# Fitting a nanobody to a helical face of glutamate–tRNA ligase

A patch of nonpolar side chains bordered by carboxylates poses an awkward problem: a binder has to cover the greasy surface without stripping water from charges it cannot satisfy. This site on the glutamate–tRNA ligase of Merdimmobilis hominis presented that mixture across two helices and their connecting loop.

The target sequence: MDFFDQLPEYETALYVHKKMKTTEEIALDSLKACLPVLETLPVWEETAIHDSMMALVEEKGIKNGQMLWPLRTALSGKPTSPGGAIELADILGREESIRRINKGIELLEKC

The starting nanobody, which was the first working design: QVQLVESGGGSVQAGGSLRLSCAASGTTGTVTFFGWFRQAPGKEREGVAALFIPDGTPYYADSVKGRFTVSLDNAKNTVYLQMNSLKPEDTALYYCAAIVFVPVDKKSVSSYVYWGQGTQVTVSA

In silico complex, binder last:
């Protein structure tokens, strides 16, 4: 709940998920790939965000979880969240989502 | 690369209609979204409509839903924006855009946006 109002401080270890097959390197690649797509998405709504992310997953040749887990982590700063990445991005709006994605990239690049 | 040329702008009275065209050329087979954006004087550019190319799903900003329709003619590689029931607040420079995902190297994909030069729409009361 409070992460919608303010992104908590968090460790980059949250980006690693055994089941989703993410590493910090994979997470960084995924966040960097999604940023320009979300910046330029013509209409910000849940289904458009979903279509854009699934098209990106297909183009990268990765698994859904390898895109969506890093995105969800950047948007929530939490080990768990009440919704997936797409729902969080829709609720937060474009500007805040992009700000949090940039923060995640900054944190991951320091590793 | 994608080149985009808009046409069909003009002046119309409120309640009228216009159809914008966006002729696309180049490697358009890699386009993920075609979008229409607009920018009124003193305002930020805003997305108006989009067409998701893989399945043809259209998206519309709330301000234009029910009045504007986006479509694609594959044979002509031309994207259209049909604008009905126009209002003075629709006055803006309208841009066509193509959003393309491009592999940069084996680890990354980039998103490129190709813009047209814009076509002016003016709606008088």
């Amino acid at each position: 709940m409070d992460f919608f109002d303010q992104l908590p401080e968090y460790e980059t270890a949250l980006y690693v998920h055994k089941k989703m097959k993410t590493t910090e390197e994979i997470a960084l690649d995924s966040l960097k790939a999604c940023l320009p797509v979300l910046e330029t998405l013509p209409v910000w709504e849940e289904t458009a965000i979903h279509d854009s992310m699934m098209a990106l997953v297909e183009e990268k040749g990765i698994k859904n979880g390898q895109m969506l887990w890093p995105l969800r982590t950047a948007l929530s700063g939490k080990p768990t969240s009440p919704g997936g990445a797409i729902e969080l991005a829709d609720i937060l709006g474009r500007e805040e989502s992009i700000r949090r994605i940039n923060k995640g990239i900054e944190l991951l690049e320091k590793c | 690369q994608v080149q985009l040329v808009e046409s069909g702008g003009g002046s119309v009275q409120a309640g009228g209609s216009l159809r914008l065209s966006c002729a696309a050329s180049g490697t358009t087979g890699t386009v993920t979204f075609f979008g229409w954006f607009r920018q009124a004087p003193g305002k930020e550019r805003e997305g108006v409509a989009a067409l998701f190319i893989p399945d043809g799903t259209p998206y519309y900003a709330d301000s234009v839903k029910g009045r504007f329709t986006v479509s694609l003619d594959n044979a002509k590689n031309t994207v259209y924006l049909q604008m009905n029931s126009l209002k003075p607040e629709d006055t803006a420079l309208y841009y066509c855009a193509a959003i393309v995902f491009v592999p940069v190297d084996k680890k990354s994909v980039s998103s490129y946006v190709y813009w047209g030069q814009g076509t002016q729409v003016t709606v008088s009361a």

Every structure and binding outcome here came from computation rather than experiment. Residues are numbered sequentially along each chain, without an antibody numbering scheme, and all swaps were in the binder.

## CDR2 and the second helix

The first variant was Pro54Ala/Asp55Val/Ser110Arg. Asp55 in CDR2 sat near the like charge of target Asp51, while neighbouring Pro54 and CDR3's Ser110 made no lasting contact. It was a far poorer predicted binder. Both new CDR2 residues reached target Ala55 and the valine also met Asp51, but the nanobody shifted, and its Phe33 left target Leu41 and Ser52. Altering the loop may have cost more than relieving the repulsion gained.

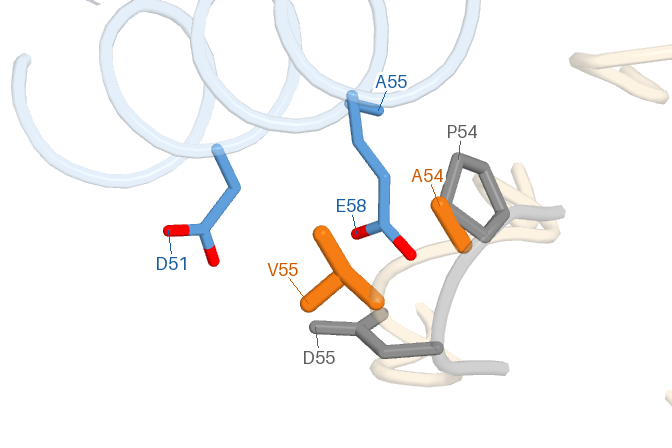
Asp55Val and Pro54Ala near target Asp51, Ala55 and Glu58, with the old binder laid onto the new pose, old side chains gray, new ones orange and target residues blue. Only one of the repeated predictions is pictured each time, with dashes for its possible hydrogen bonds; the discussion ignores those that don't recur across predictions.

Thr30Gly/Thr57Arg/Phe101Val changed all three loops. Thr30 in CDR1 had no steady partner, Thr57 in CDR2 grazed target Asp51, and Phe101 in CDR3 covered target Val37, Ala55, Leu56 and Glu59. The result was a poorer predicted binder. Arg57 formed a salt bridge with Asp51, but Val101 touched only Val37, and binder Tyr59 lost its hydrogen bond to the target's Thr47 backbone. In this setting, the losses apparently outweighed the charge pair.

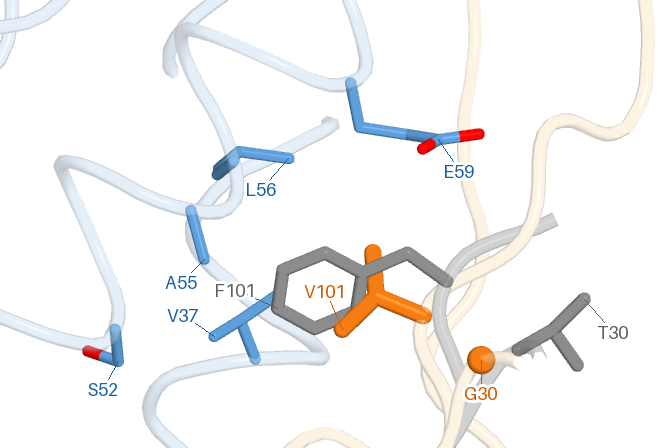
Phe101Val and Thr30Gly with target Val37, Ala55, Leu56 and Glu59.

Thr57Arg/Ser110Arg replaced the threonine beside target Asp51 and the unengaged CDR3 serine. This too was a poorer predicted binder. The salt bridge formed again and Arg110 found no partner. Amid some repacking, binder Tyr59 left target Glu45 and binder Phe101 left target Ala55. A surface salt bridge may scarcely repay the cost of dehydrating its charges.

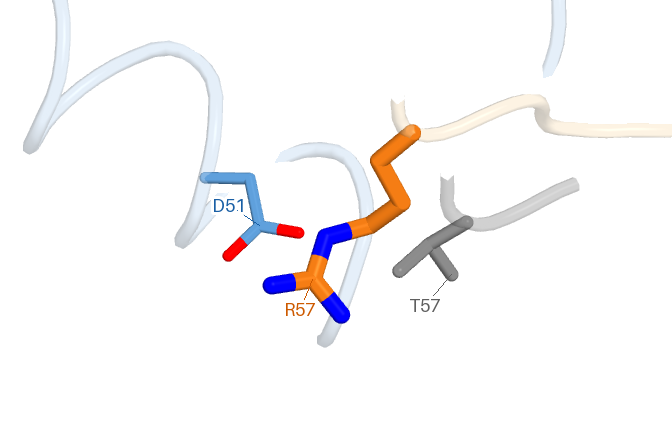
Thr57Arg beside target Asp51.

## CDR3 and the flanking helices

In Phe52Val/Ile99Leu/Lys107Gly, the old CDR2 phenylalanine lay against target Asp51 and Ala55, and CDR3's Ile99 against target Pro42. Lys107 paired with target Glu25 and hydrogen-bonded through its backbone to target Lys60. The variant was a much poorer predicted binder and could not be placed reliably. Losing the aromatic ring was one plausible cause, though the swaps could not be separated.

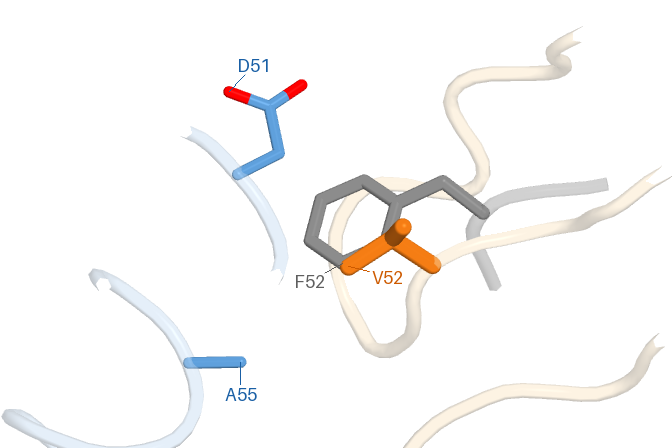
Phe52Val with target Asp51 and Ala55.

Thr32Ile/Lys107Gly/Ser111Pro removed the same lysine, along with a CDR1 threonine that brushed target Ala55 and a CDR3 serine resting on target Pro36 and Val37. It was about as good a predicted binder as the working design, which was retained. Gly107 lost the lysine's contacts, while Ile32 settled against Ala55 and Pro111 added target Ala33. Either the new packing offset the loss, or the lysine had contributed little.

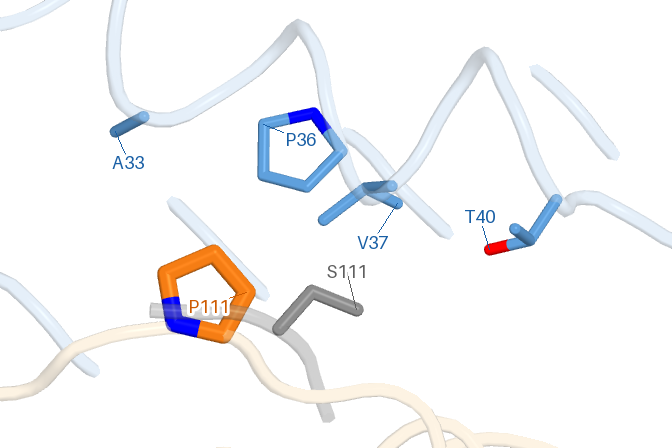
Ser111Pro with target Ala33, Pro36, Val37 and Thr40.

## Around the target's connecting loop

Next came Gly35Ser/Tyr59Lys/Phe101Ile. Gly35 in CDR1 lay just within reach of target Pro42, and Phe101 spanned the helices. CDR2's Tyr59 stretched along target Val43, Glu45, Thr47 and Ala48, hydrogen-bonding to Asp51 and the Thr47 backbone. A far poorer predicted binder resulted, with no dependable placement. Lysine suited the local charge but probably could not replace a flat ring with a hydroxyl, although the other swaps may have contributed.

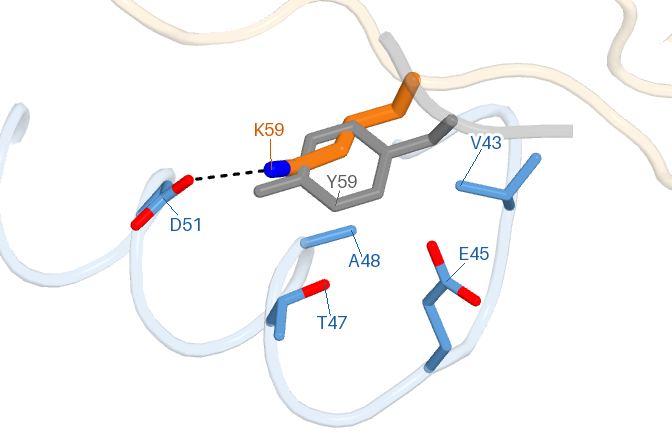
Tyr59Lys with target Val43, Glu45, Thr47, Ala48 and Asp51.

Phe52Tyr/Tyr59Lys/Ile99Thr changed that tyrosine again, together with the ring on target Asp51 and Ala55 and the isoleucine on target Pro42. It was likewise a much poorer predicted binder, and its position remained unresolved. Suspicion fell on the shared lysine, but all three swaps made packing residues more polar.

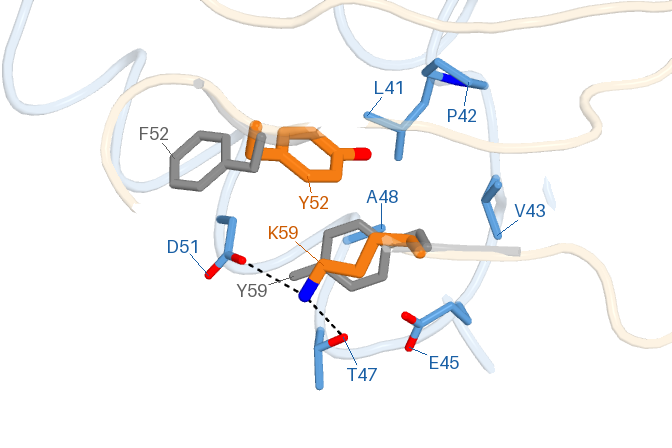
Tyr59Lys and Phe52Tyr with target Leu41, Pro42, Val43, Glu45 and Asp51.

Ile99Val/Phe101Ile/Val109Ile exchanged nonpolar residues within CDR3. Ile99 touched target Pro42, Phe101 bridged the helices, and Val109 leaned on target Leu56, Glu59 and Lys60. The combination made a poorer predicted binder. Ile109 gained target Ala33, but Val99 only skimmed target Thr40, Ile101 lacked the contact with target Ala55, and binder Tyr59 lost its bond to target Thr47. Shape seemed to matter as well as greasiness.

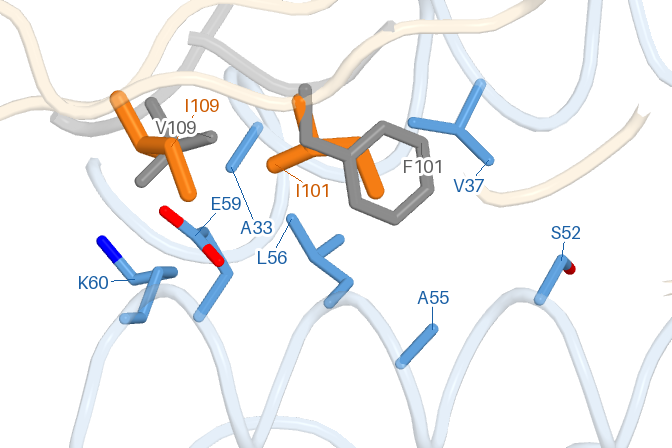
Phe101Ile and Val109Ile with target Ala33, Val37, Leu56, Glu59 and Lys60.

Ile99Thr/Pro103Leu altered the isoleucine on target Pro42 and a CDR3 proline at the edge of target Glu59. This was a far poorer predicted binder, with no trustworthy complex to inspect. A hydroxyl in a nonpolar contact, a loop loosened by losing proline, or both could have been responsible.

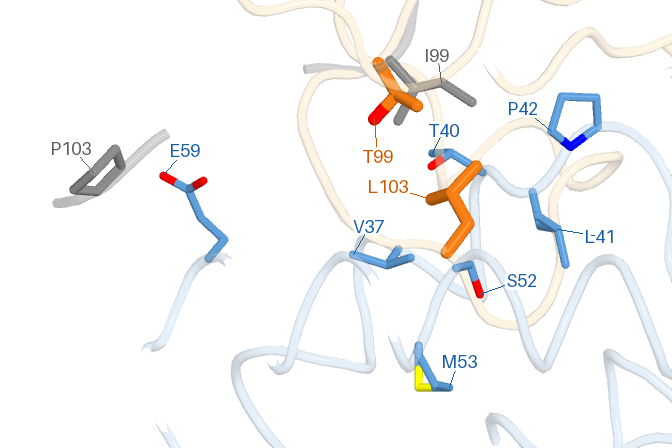
Ile99Thr and Pro103Leu, laid onto the earlier design's pose, with target Val37, Thr40, Pro42 and Glu59.

Gly35Asn/Ala50Arg enlarged two small residues facing target Pro42, which the glycine grazed and the CDR2 alanine pressed against. The variant came out a much poorer predicted binder. Both new side chains hydrogen-bonded to target Thr40, and the arginine also bonded to target Ser52 and the Val37 backbone. However, the nanobody moved, and its framework Phe37 lost Pro42. The added bulk probably crowded the space that had received the proline.

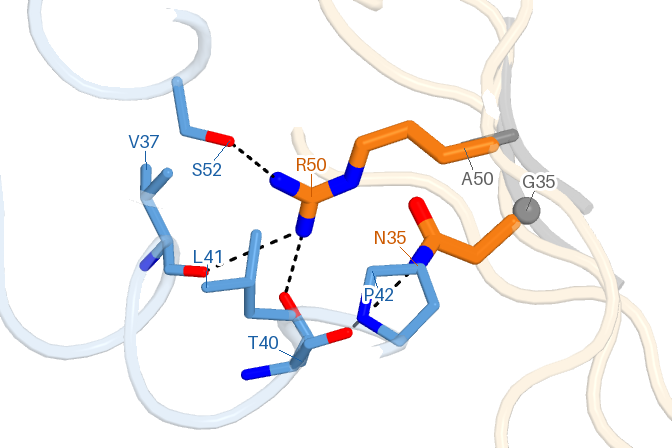
Ala50Arg and Gly35Asn with target Val37, Thr40, Pro42 and Ser52, the old binder laid onto the new pose.

## Across the two helices

Phe52Val/Pro103Phe/Val113Tyr removed the CDR2 ring from target Asp51 and Ala55 and put two rings into CDR3, where Pro103 had skimmed target Glu59 and Val113 had rested on target Thr40. It was a far poorer predicted binder. No reliable complex emerged, so contacts could not explain why. Both variants carrying Phe52Val had now fared badly, which suggested that this ring mattered, though neither isolated it.

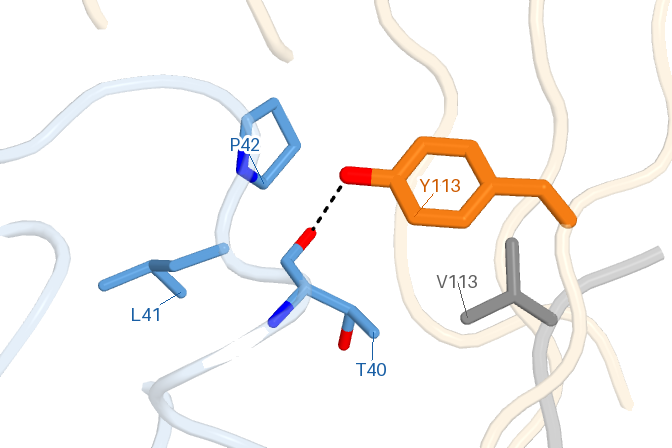
Val113Tyr with target Thr40, Leu41 and Pro42.

Ile99Leu/Phe101Val revisited the isoleucine on target Pro42 and the ring covering target Val37, Ala55, Leu56 and Glu59. It was a better predicted binder and became the working design. Leu99 took over Val37, while Val101 sat on Leu56 and Glu59. Binder Phe33 and Phe37 gained target Thr40, and binder Phe52 traded Ala55 for target Leu41.

Each swap had already appeared in a poorer variant, alongside other changes. Together they seemed to divide the surface between them, with leucine covering the first helix and valine the second.

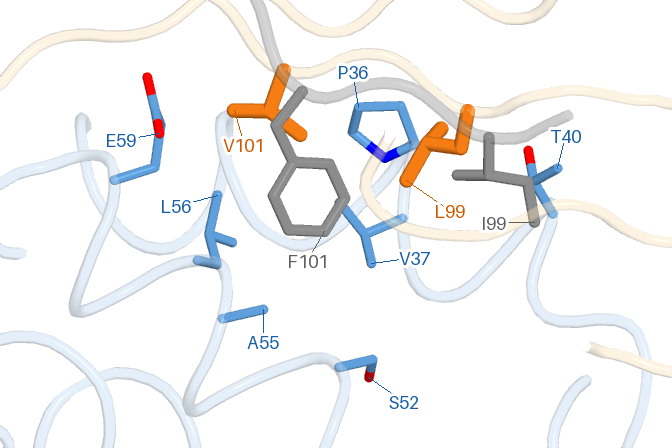
Phe101Val and Ile99Leu with target Val37, Thr40, Ala55, Leu56 and Glu59.

On that background, Thr32Ile/Thr57Arg replaced two threonines that lightly touched target Ala55 and Asp51, respectively. The pair gave a poorer predicted binder. Ile32 lay against Ala55 and Arg57 made its usual salt bridge, but binder Asp55 came close to the like charge of Asp51. In CDR3, Lys107 lost target Lys60 and Ile62, and Val109 lost target Glu59. Accommodating the arginine may have disturbed the fit elsewhere.

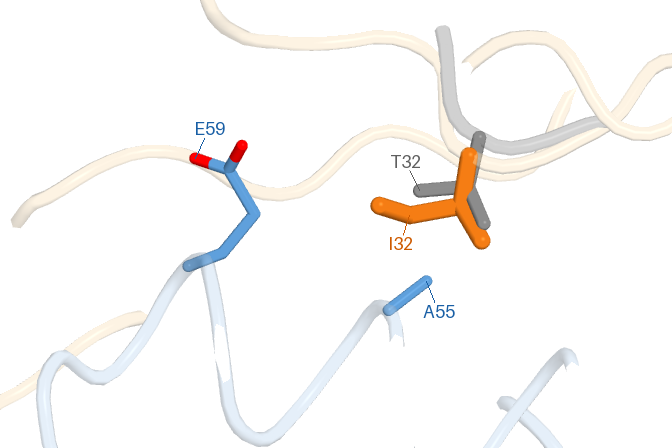
Thr32Ile with target Ala55 and Glu59.

Thr32Ile/Ser110Arg/Val113Pro changed the threonine beside target Ala55, the serine with no regular partner and the valine on target Thr40. A better predicted binder resulted, and all three swaps joined the working design. Ile32 now bridged target Val37 and Ala55, Pro113 kept Thr40, and Arg110 made no persistent contact. Hydrogen bonds appeared from binder Thr30 to target Glu59 and from binder Ser111 to the target's Ala33 backbone.

The isoleucine may have filled space left by the old Phe101 ring, and the proline may have steadied the base of CDR3. Neither could be credited alone, particularly since Thr32Ile had also appeared in an unchanged variant and a poorer one.

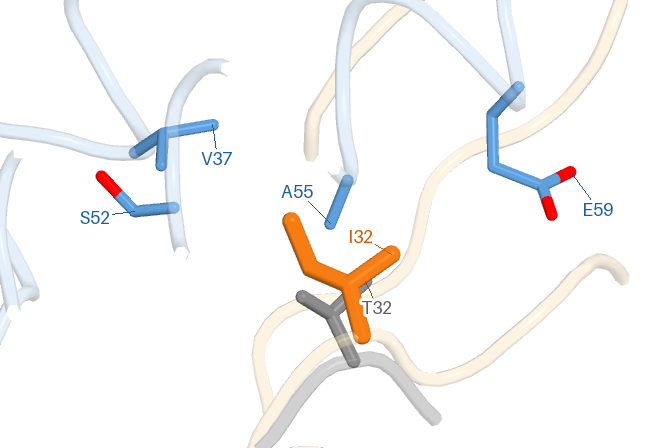
Thr32Ile with target Val37, Ser52, Ala55 and Glu59.

## From the first helix into the loop

Leu99Trp/Ser111Gly/Pro113Leu altered three CDR3 residues along the first helix. Leu99 lay on target Val37 and Thr40, Ser111 touched target Pro36 and bonded to the Ala33 backbone, and Pro113 met Thr40. The variant was a much poorer predicted binder and had no settled position on the target. Tryptophan was perhaps too large for the space, while adding glycine and removing proline could both have made the loop more flexible.

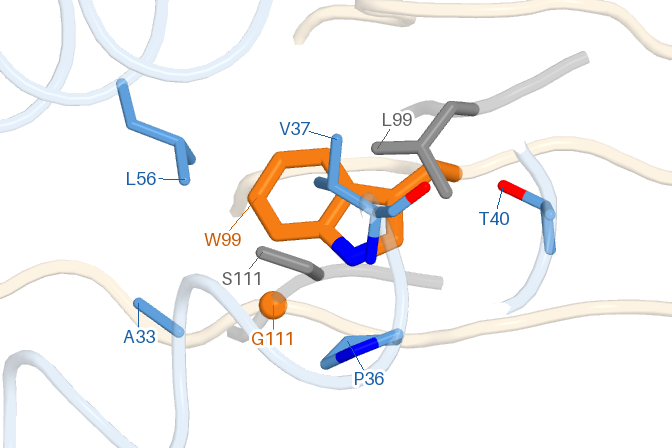
Leu99Trp and Ser111Gly with target Ala33, Pro36, Val37, Thr40 and Leu56.

Tyr59His/Val101Leu replaced the tyrosine lying along target Val43, Glu45, Thr47 and Ala48, and the valine on target Leu56 and Glu59. This made a far poorer predicted binder. His59 kept Thr47, Ala48 and the hydrogen bond to target Asp51, but lost Val43, Glu45 and the bond to the Thr47 backbone. Leu101 had the same partners as the valine, yet binder Ile32 left target Val37 and binder Leu99 left target Thr40. The smaller ring probably fell short of the loop, and the longer leucine may have crowded its neighbours.

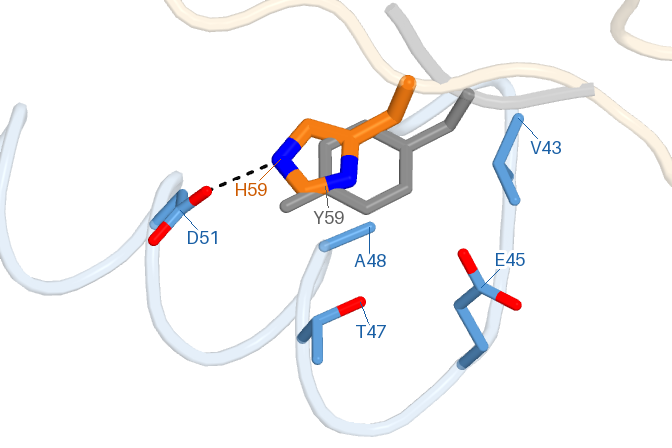
Tyr59His with target Val43, Glu45, Thr47, Ala48 and Asp51.

## The interface as a whole

The best design carried Thr32Ile/Ile99Leu/Phe101Val/Ser110Arg/Val113Pro. It was a far better predicted binder than the starting nanobody, and its interface was modelled with confidence.

Its sequence: QVQLVESGGGSVQAGGSLRLSCAASGTTGTVIFFGWFRQAPGKEREGVAALFIPDGTPYYADSVKGRFTVSLDNAKNTVYLQMNSLKPEDTALYYCAALVVVPVDKKSVRSYPYWGQGTQVTVSA

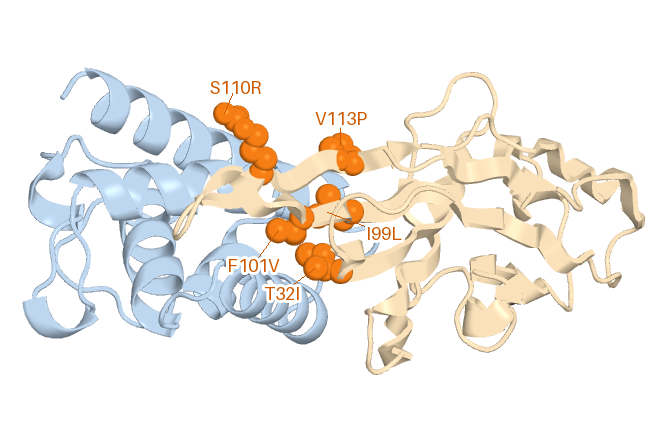
The whole final complex, with the target pale blue, the binder pale orange and the side chains that differ from the start as orange spheres.

The predictions favored a binder with aromatic residues around the target's connecting loop. Binder Tyr59 supplied both a broad ring and hydrogen bonds to target Thr47 and Asp51, while binder Phe33, Phe37 and Phe52 between them covered target Leu41 and Pro42. Small residues at binder positions 35 and 50 appeared to leave room for that proline.

Across the helices, they favored aliphatic side chains sized as a set: binder Leu99 on target Val37 and Thr40, Val101 on target Leu56 and Glu59, and Ile32 between target Val37 and Ala55, with Pro113 also on Thr40. Short polar residues made hydrogen bonds at the rim, with binder Thr30, Ser108 and Ser111 reaching target Glu59, Asp29 and the Ala33 backbone, respectively.

Although the swaps were only tried in combination, the predictions argued against replacing binder Tyr59 or Phe52, enlarging positions 35 and 50, or putting a polar or very bulky residue at 99. They also gave no reward for attending to the charge of target Asp51: the variant without binder Asp55 was a far poorer predicted binder, and every variant with Arg57 lost ground despite forming its salt bridge.